The surface that the binder covered was mostly helical and had two characters. One part was aromatic, lined with phenylalanine, tyrosine and histidine; the other was rich in lysine and arginine. It belonged to ribosomal RNA small subunit methyltransferase A from Nitrososphaeria, and the sequence shown may be one domain of that protein. Structures and outcomes alike were computed; nothing here was measured in an assay.

Target sequence: MKNKTNLGQNFLVDEGIVKKIIKLSQIGKNDVVYEVGTGTGTLTKELCNIAKFVYSFELDSKLFEQSNKQLKFDNLKLFNLDGLNEKLNLEFDVFFSSLPYYESRRAMSWLCKKHFKRGIVLLQKDFVEKLVSKPGEKNYRAISVLTQYRFSINMLLKVSPSSFFPKPRVESLLVELLPKNSPLSQQIVNDIQFLYSFRKKTVSFVLNYFNKHYTCSFFEPELSAIASTRIAELNPIQLLWLNDTLKTNSFAKEKE

Starting binder, a 64-residue minibinder: MTEKERKIQALLERFEKMVDDLEEIFDEDDDDDGDDDDDAEDFREALAYLADWFMIKLDRLLRQ

This is the structural model for those sequences.
Amino acid sequence: MKNKTNLGQNFLVDEGIVKKIIKLSQIGKNDVVYEVGTGTGTLTKELCNIAKFVYSFELDSKLFEQSNKQLKFDNLKLFNLDGLNEKLNLEFDVFFSSLPYYESRRAMSWLCKKHFKRGIVLLQKDFVEKLVSKPGEKNYRAISVLTQYRFSINMLLKVSPSSFFPKPRVESLLVELLPKNSPLSQQIVNDIQFLYSFRKKTVSFVLNYFNKHYTCSFFEPELSAIASTRIAELNPIQLLWLNDTLKTNSFAKEKE
Amino acid sequence: MTEKERKIQALLERFEKMVDDLEEIFDEDDDDDGDDDDDAEDFREALAYLADWFMIKLDRLLRQ
């Protein structure tokens, strides 16, 4: 049977797993749900039965048309749009998605900037390993920093590849994201990505780069304590603090 | 040359120097074979960051 999506998606077809996901989501009648990836509408239907309202986004026009004909709920609004569009400004309580690997980094970066109560996201195992990776580990990347700073990350359920059609190569994990800090600005996301591009360099190297190019001087005792530490070895709090320190010293001089 | 034009020229020279140094940093890192796709993405993200910084600074100068 040919997969009709242009995006190479894997659709959750195991009804037992669908119901377990919905139960673990703890979504209730006061929740507005933001679902990215309507797909075949299997999860969307269940969400509509339990939530206050559901916004659901499907980029594939064929899947959208099929779901739009099949899903008739007074509390549902379907969009044939990219749900991770930066210009969308809908308010919601719960983010809900089954994300392919190639969209997961963009989705997590987007979520770090949004105000909401809880995320319930089905992610491939390899990507989750990046998200929960510790400072200094190979998988520890800018998205690890941003996500661990912005959220508490809880693993709720392992989902076998056999629960999908077509069958993906690796198992998936249902992950809960609980916000623990205010949404990050786009500027902070960009700043952290820039700093992390120096992941193999020490803090002192980065300080010299900023001093050379931004006409800055750094004279804080905390900087001495981490000067010989590599960027990739800093925990999320340390890296965001470093960014704030660099930003304050370099941009303050340039704004004069 | 006006003061505005002088400031724009200085900004351009500064931007070019930042990019040249960035290229050297990532050329030195090419010896590590295990992260080639990630290194290329890191460079593109760093360059995009500098370009955005430059465009913001340039726009501010042009509006003065």

Two binder helices made the modelled interface. On helix 1, Ile25 packed against the target's Phe198, Phe205 and Tyr209, while Asp21 and Asp29 faced target lysines. On helix 2, Asp38, Asp39, Glu41, Asp42 and Glu45 paired with target arginines, and Ala46, Tyr49 and Leu50 lay against the target's Phe194. This binder served as the baseline.

## Design 1: leucine in place of Ala46

Ala46, on helix 2 of the binder, packed against the target's Phe194. The mutation kept the position nonpolar but made the side chain larger.

With leucine in place of Ala46, the binder was expected to bind less tightly, and the baseline stood. The model gave no reliable placement for Leu46. The bulkier side chain may have had too little room beside Phe194.

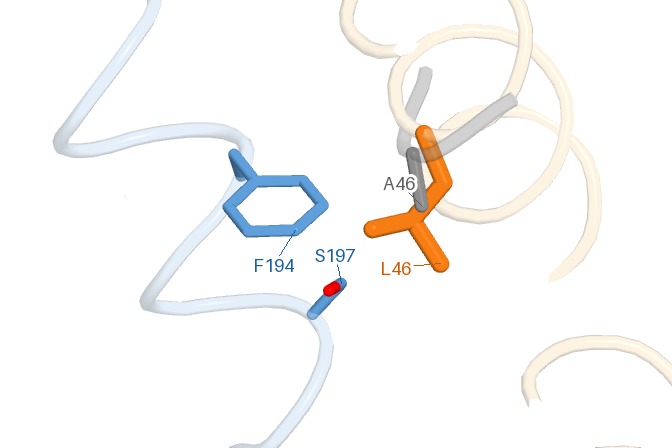
Leucine (orange) in place of the binder's Ala46 (gray), with the target's Phe194 and Ser197 in blue. The close-ups each come from a single predicted structure, whose polar contacts are dashed; the discussion ignores those that don't recur across predictions.

## Design 2: mutations at Asp21, Leu22, Asp42 and Tyr49

This design put leucine in place of Asp21, alanine in place of Leu22, glutamate in place of Asp42 and leucine in place of Tyr49. Asp21 had a salt bridge with the target's Lys212 and a hydrogen bond to His213. Leu22 made slight contact with Phe198 and Tyr209. Asp42 had a salt bridge with Arg199, and Tyr49 packed against Asn190, Asp191 and Phe194 with a hydrogen bond to Asp191.

It was the binding of this fourfold variant that was assessed, and it was predicted to be far weaker than that of the baseline, which was kept. The new contacts could not be read with confidence. Leucine cannot hydrogen-bond through its side chain as Tyr49 did, which may have contributed, but the mutations were not separated.

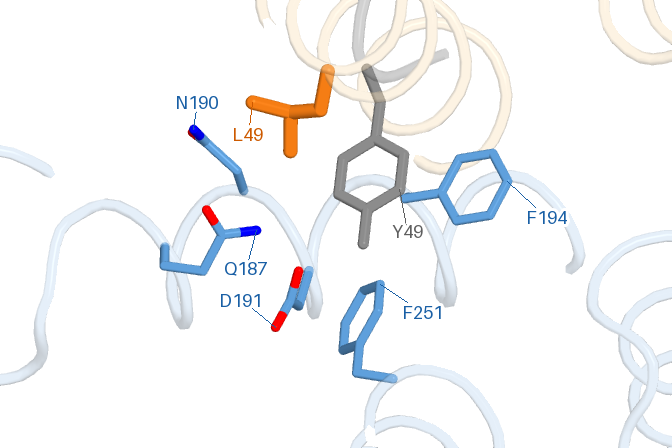
Leucine in place of the binder's Tyr49, laid onto the earlier design's pose, near the target's Gln187, Asn190, Asp191, Phe194 and Phe251.

## Design 3: mutations at Phe26, Asp29, Glu41 and Tyr49

Here tryptophan replaced Phe26, histidine replaced Asp29, aspartate replaced Glu41 and isoleucine replaced Tyr49. Phe26 had packed on the target's Ser197, Asp29 had a salt bridge with Lys201, and Glu41 had one with Arg105. Tyr49 held its contacts with Asn190, Asp191 and Phe194.

Relative to the baseline, this combination was predicted to bind less well, so none of it was carried forward. No dependable pose emerged. Replacing Asp29 with histidine probably weakened the attraction to Lys201, though any of the four mutations could have mattered.

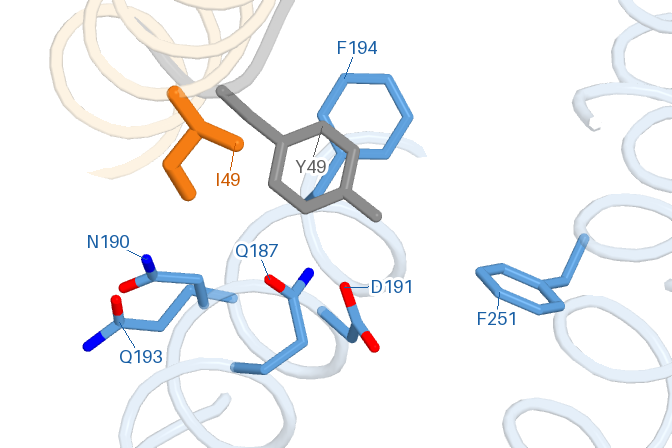
Isoleucine in place of the binder's Tyr49, near the target's Gln187, Asn190, Asp191, Gln193, Phe194 and Phe251.

## Design 4: mutations at Lys17, Asp32, Asp38 and Leu50

The mutations were methionine in place of Lys17, serine in place of Asp32, asparagine in place of Asp38 and arginine in place of Leu50. Lys17 sat near the target's Lys212, a like charge. Asp32, in the loop between the helices, made slight contact with Lys200. Asp38 had a salt bridge with Arg141, and Leu50 packed on Phe194.

Introducing these four together gave a predicted decline in binding, and the baseline did not change. The modelled contacts were too uncertain to interpret. A charged arginine was probably a poor substitute for leucine beside Phe194, but its share of the loss is unknown.

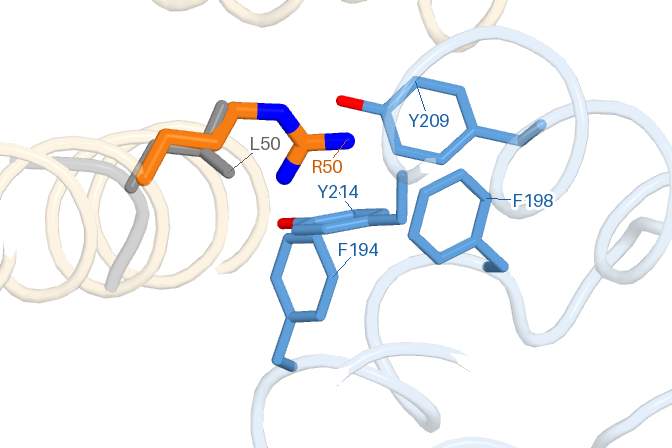
Arginine in place of the binder's Leu50, laid onto the earlier design's pose, near the target's Phe194, Phe198, Tyr209 and Tyr214.

## Design 5: mutations at Met18, Ile25, Gly34 and Ile56

Proline replaced Met18, leucine replaced Ile25, leucine replaced Gly34 and threonine replaced Ile56. Met18 packed on the target's His213 and Tyr214, and its backbone hydrogen-bonded to Tyr209. Ile25 packed on Phe198, Phe205 and Tyr209. Gly34, in the loop, lay close to Lys138, while Ile56 had no lasting contact with the target.

Upon these mutations, the complex with the target was predicted to form less readily, and the baseline was retained. Again the pose was unreliable. Proline fits poorly within a helix, so it is a plausible cause, though not an isolated one.

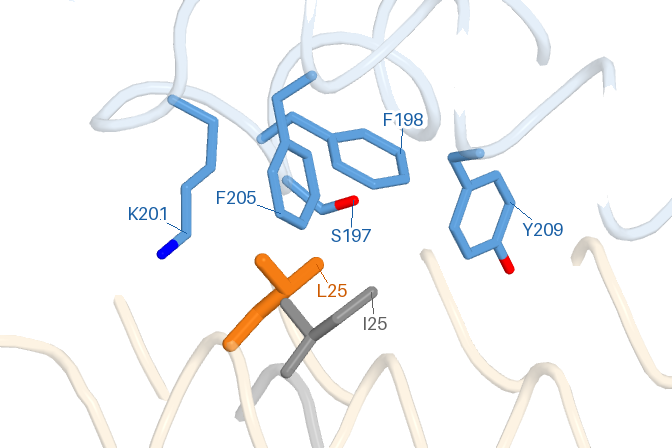
Leucine in place of the binder's Ile25, near the target's Ser197, Phe198, Lys201, Phe205 and Tyr209.

## Design 6: alanine in place of Glu28

Glu28, on helix 1 of the binder, had a salt bridge with the target's Lys201. Alanine removed the charge.

With alanine in place of Glu28, the binder was expected to bind about as tightly as before, and the baseline kept its glutamate. Ala28 had no lasting contact with the target. The salt bridge probably contributed little, perhaps because Asp29 also paired with Lys201.

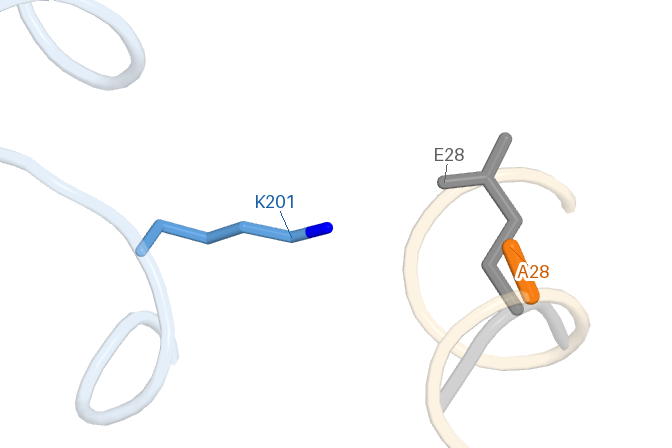
Alanine in place of the binder's Glu28, near the target's Lys201.

## Design 7: mutations at Asp21, Asp29, Asp32 and Tyr49

Serine replaced Asp21, glutamate replaced Asp29, glutamine replaced Asp32 and isoleucine replaced Tyr49. Asp21 touched the target's Lys212 and His213, Asp29 touched Lys200 and Lys201, and Asp32 sat near Lys200. Tyr49 still packed on Phe194 and its neighbors.

This variant's predicted binding was far weaker than the baseline's, and nothing was carried forward. Its contacts could not be assigned. Two negative charges near target lysines had gone, which may have hurt, but the test did not separate them from the change at Tyr49.

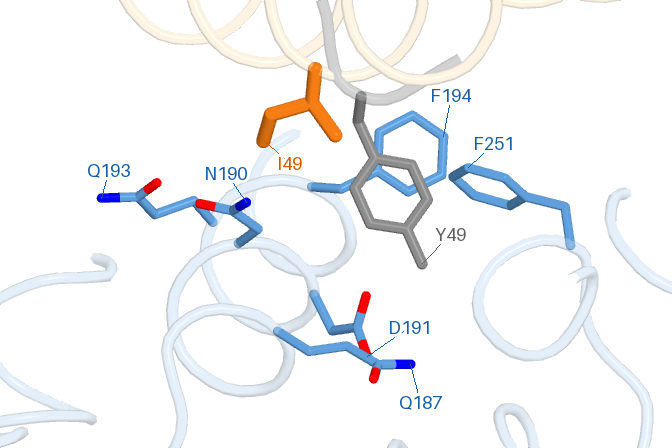
Isoleucine in place of the binder's Tyr49, near the target's Gln187, Asn190, Asp191, Gln193, Phe194 and Phe251.

## Design 8: mutations at Asp21, Ile25, Asp42 and Ala46

Leucine replaced both Asp21 and Ile25, lysine replaced Asp42 and isoleucine replaced Ala46. Asp21 paired with the target's Lys212, Ile25 packed on its aromatic residues, Asp42 paired with Arg199, and Ala46 packed on Phe194.

Relative to the baseline, this design was predicted to bind far less well, and the baseline stayed in place. No trustworthy new contacts were available. Lysine at position 42 put a positive charge where the target is also positive, a likely but unisolated source of repulsion.

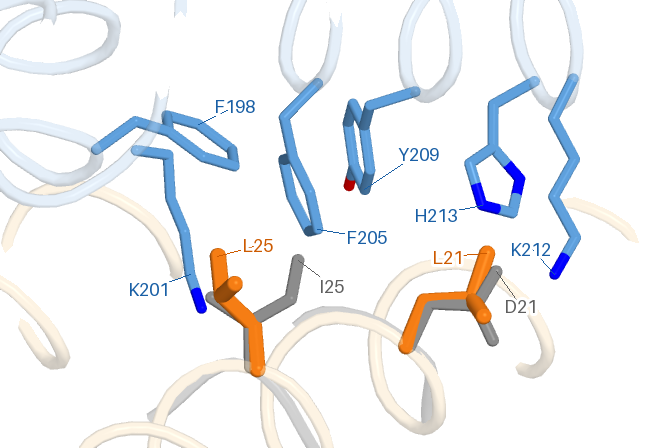
Leucine in place of the binder's Ile25 and Asp21, laid onto the earlier design's pose, near the target's Phe198, Lys201, Phe205, Tyr209, Lys212 and His213.

## Design 9: glutamate in place of Asp42

This mutation, part of the second design, was now tested alone. Asp42 packed on the target's Ser197 and had a salt bridge with Arg199.

Introducing glutamate gave a predicted improvement in binding, and the mutation was carried into the baseline. Glu42 formed a salt bridge with Arg141 instead. Asp39 also paired with Arg141, while Asp38 no longer did. The longer acid kept its charge and probably reached the arginines in a more favorable way.

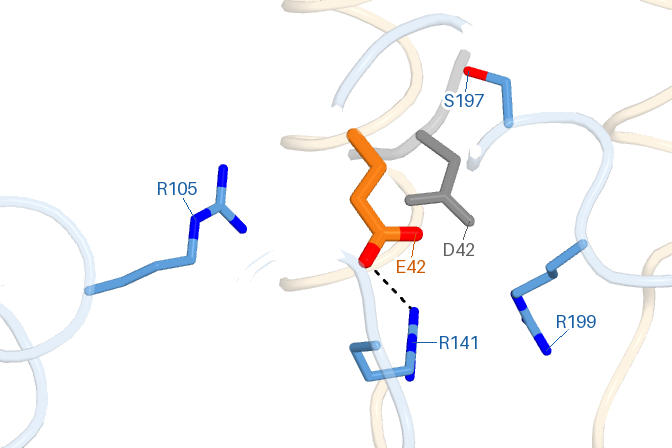
Glutamate in place of the binder's Asp42, near the target's Arg105, Arg141, Ser197 and Arg199.

## Design 10: phenylalanine in place of Asp21

In the new baseline, Asp21 packed on the target's Tyr209, with a salt bridge to Lys212 and a hydrogen bond to His213. Phenylalanine gave up both polar interactions.

Upon this mutation, the complex was predicted to form more readily, and Phe21 joined the baseline. It packed on Phe198, Phe205 and Tyr209, while Ile25 lost its packing on Lys201 and Phe205. An aromatic side chain probably suited this aromatic patch better than a charged one.

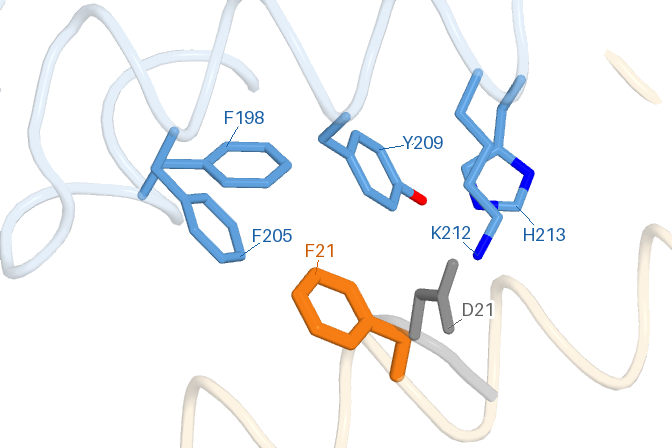
Phenylalanine in place of the binder's Asp21, near the target's Phe198, Phe205, Tyr209, Lys212 and His213.

## Design 11: tyrosine in place of Met18

In this baseline, Met18 made only slight contact with the target's Tyr209 and Tyr214. Tyrosine offered a larger, aromatic side chain.

With tyrosine in place of Met18, the binder was expected to bind less tightly, so methionine remained. Tyr18 packed on Tyr209 and Phe210. Those contacts do not explain the predicted loss.

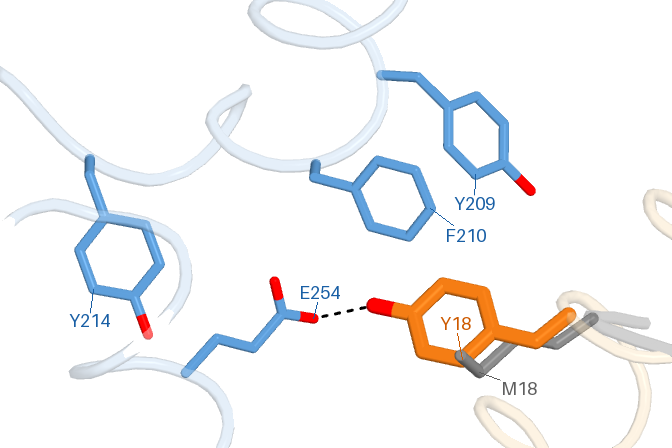
Tyrosine in place of the binder's Met18, near the target's Tyr209, Phe210, Tyr214 and Glu254.

## Design 12: mutations at Phe15, Leu22, Asp29 and Glu45

Tyrosine replaced Phe15, isoleucine replaced Leu22, tyrosine replaced Asp29 and isoleucine replaced Glu45. Phe15 had no lasting target contact, and Leu22 made slight contact with Phe194 and Ser197. Asp29 had a salt bridge with Lys200, and Glu45 had one with Arg105.

The binding of this fourfold variant was predicted to be stronger than the baseline's, and all four mutations were carried forward. Ile22 packed on Phe194 and Phe198, and Ile45 on Gln193. Tyr29 packed on Arg199 and Lys200 and hydrogen-bonded to the backbone of Ser197 and Arg199. Asp38 now paired with Arg105, as Glu41 ceased to do. Added nonpolar contact may have helped, but the gain belongs to the group.

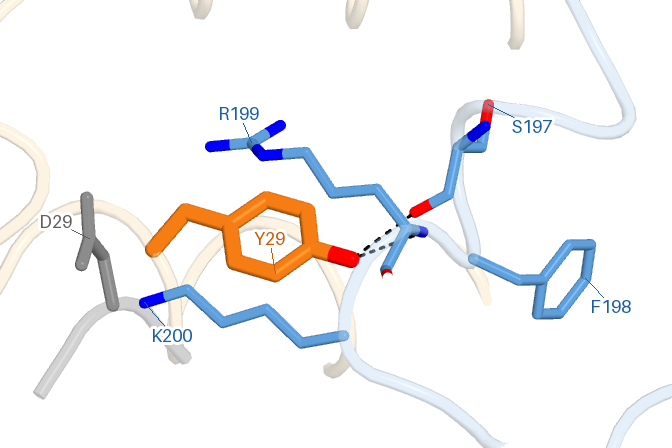
Tyrosine in place of the binder's Asp29, near the target's Ser197, Phe198, Arg199 and Lys200.

## Design 13: aspartate in place of Tyr29

This mutation restored the original residue at position 29 and left the rest of the baseline alone. Tyr29 had the packing and backbone hydrogen bonds just described.

Relative to the baseline, the aspartate variant was predicted to bind less well, and Tyr29 was kept. Asp29 formed a salt bridge with Arg199 and packed on Lys200, but the hydrogen bonds to the target's backbone were gone. Their loss, with that of the larger aromatic surface, probably outweighed the regained charge pairing.

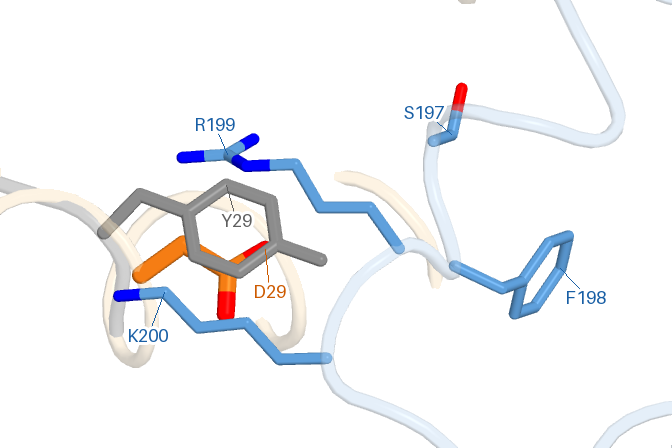
Aspartate in place of the binder's Tyr29, near the target's Ser197, Phe198, Arg199 and Lys200.

## Design 14: alanine in place of Leu50

Leu50, on helix 2 of the binder, packed on the target's Phe194. Alanine trimmed it to a much smaller nonpolar side chain.

Introducing alanine gave a predicted decline in binding, and Leu50 stayed. Ala50 had no lasting contact with the target. Met18 moved onto Phe194 and away from His213, and Phe21 gained packing on Phe198. These shifts probably did not make up for the lost nonpolar surface.

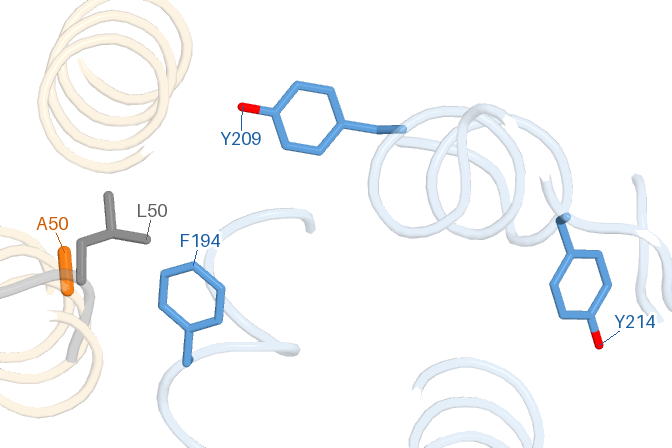
Alanine in place of the binder's Leu50, near the target's Phe194, Tyr209 and Tyr214.

## Design 15: mutations at Arg14, Met18, Ile25 and Gly34

Asparagine replaced Arg14, glutamine replaced Met18, and leucine replaced both Ile25 and Gly34. Arg14 hydrogen-bonded to the backbone of the target's His213, and Met18 packed on His213 and Tyr214. Ile25 made slight contact with Ser197, Lys201 and Phe205, and Gly34 had no lasting contact.

Upon these mutations, the complex was predicted to form more readily, and all four entered the baseline. Asn14 kept the backbone hydrogen bond and added another to His213 itself. Gln18 hydrogen-bonded to Tyr209 and Tyr214, Leu25 packed on Phe198 and Lys201, and Leu34 packed on Lys138. The salt bridge from Glu28 to Lys201 was lost, as was Tyr29's hydrogen bond to Arg199. Polar side chains probably suited the polar groups of His213 and the tyrosines, though no single mutation can be credited.

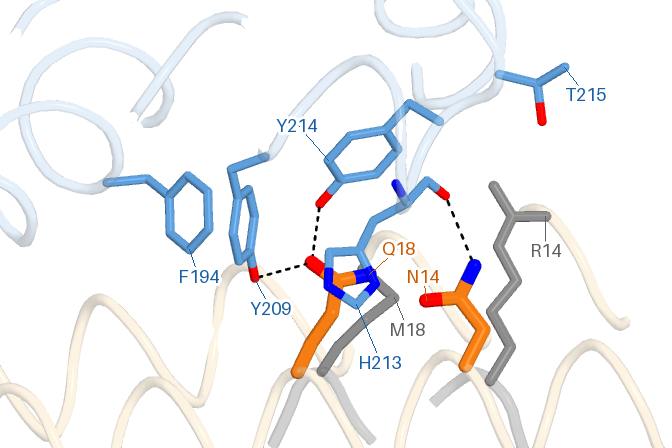
Glutamine in place of the binder's Met18 and asparagine in place of Arg14, near the target's Phe194, Tyr209, His213, Tyr214 and Thr215.

## What the target wants from a binder

The fifteenth design was the best overall, and its predicted binding was far stronger than that of the starting binder.

Final binder: MTEKERKIQALLENYEKQVDFIEELFDEYDDDDLDDDDDAEEFRIALAYLADWFMIKLDRLLRQ

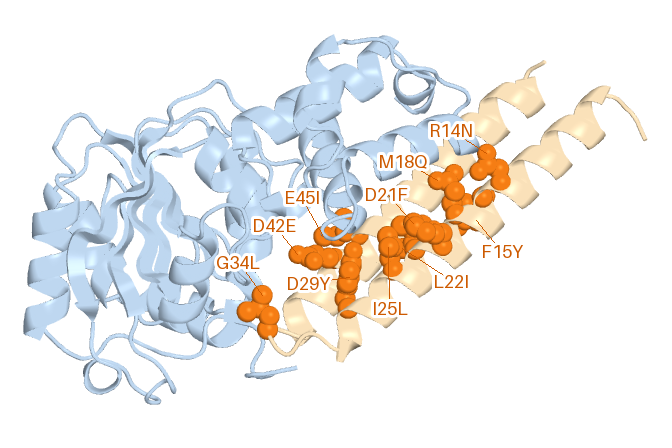
The whole final complex, with the target in pale blue, the binder in pale orange and the side chains that differ from the start as orange spheres.

The predictions favored a binder that matched each part of this surface in kind. On helix 1, position 21 called for an aromatic side chain against the target's Phe198, Phe205 and Tyr209, the clearest lesson there because phenylalanine was tested alone. Nonpolar residues at 22 and 25 fitted the same patch, but they were only ever changed in groups, and leucine at 25 appeared in designs predicted to be weaker as well as in the final one. Tyrosine at 29 was favored over aspartate in a direct comparison. Near His213 and the tyrosines, small polar side chains at 14 and 18 looked promising as part of a group, whereas tyrosine at 18 was unfavorable alone.

On helix 2, acids at 38, 39 and 42 faced Arg105, Lys130, Arg141 and Arg199, and glutamate at 42 was favored over aspartate when tested alone. Leucine at 50 was favored against Phe194. Tyr49 was kept throughout, since every design that replaced it was predicted to be weaker, though always alongside other mutations.

The predictions advised against enlarging Ala46, shrinking Leu50 or, more tentatively, placing positive charge at 42 or 50. They also cautioned against valuing every salt bridge equally: the one from Glu28 could be removed with little predicted effect.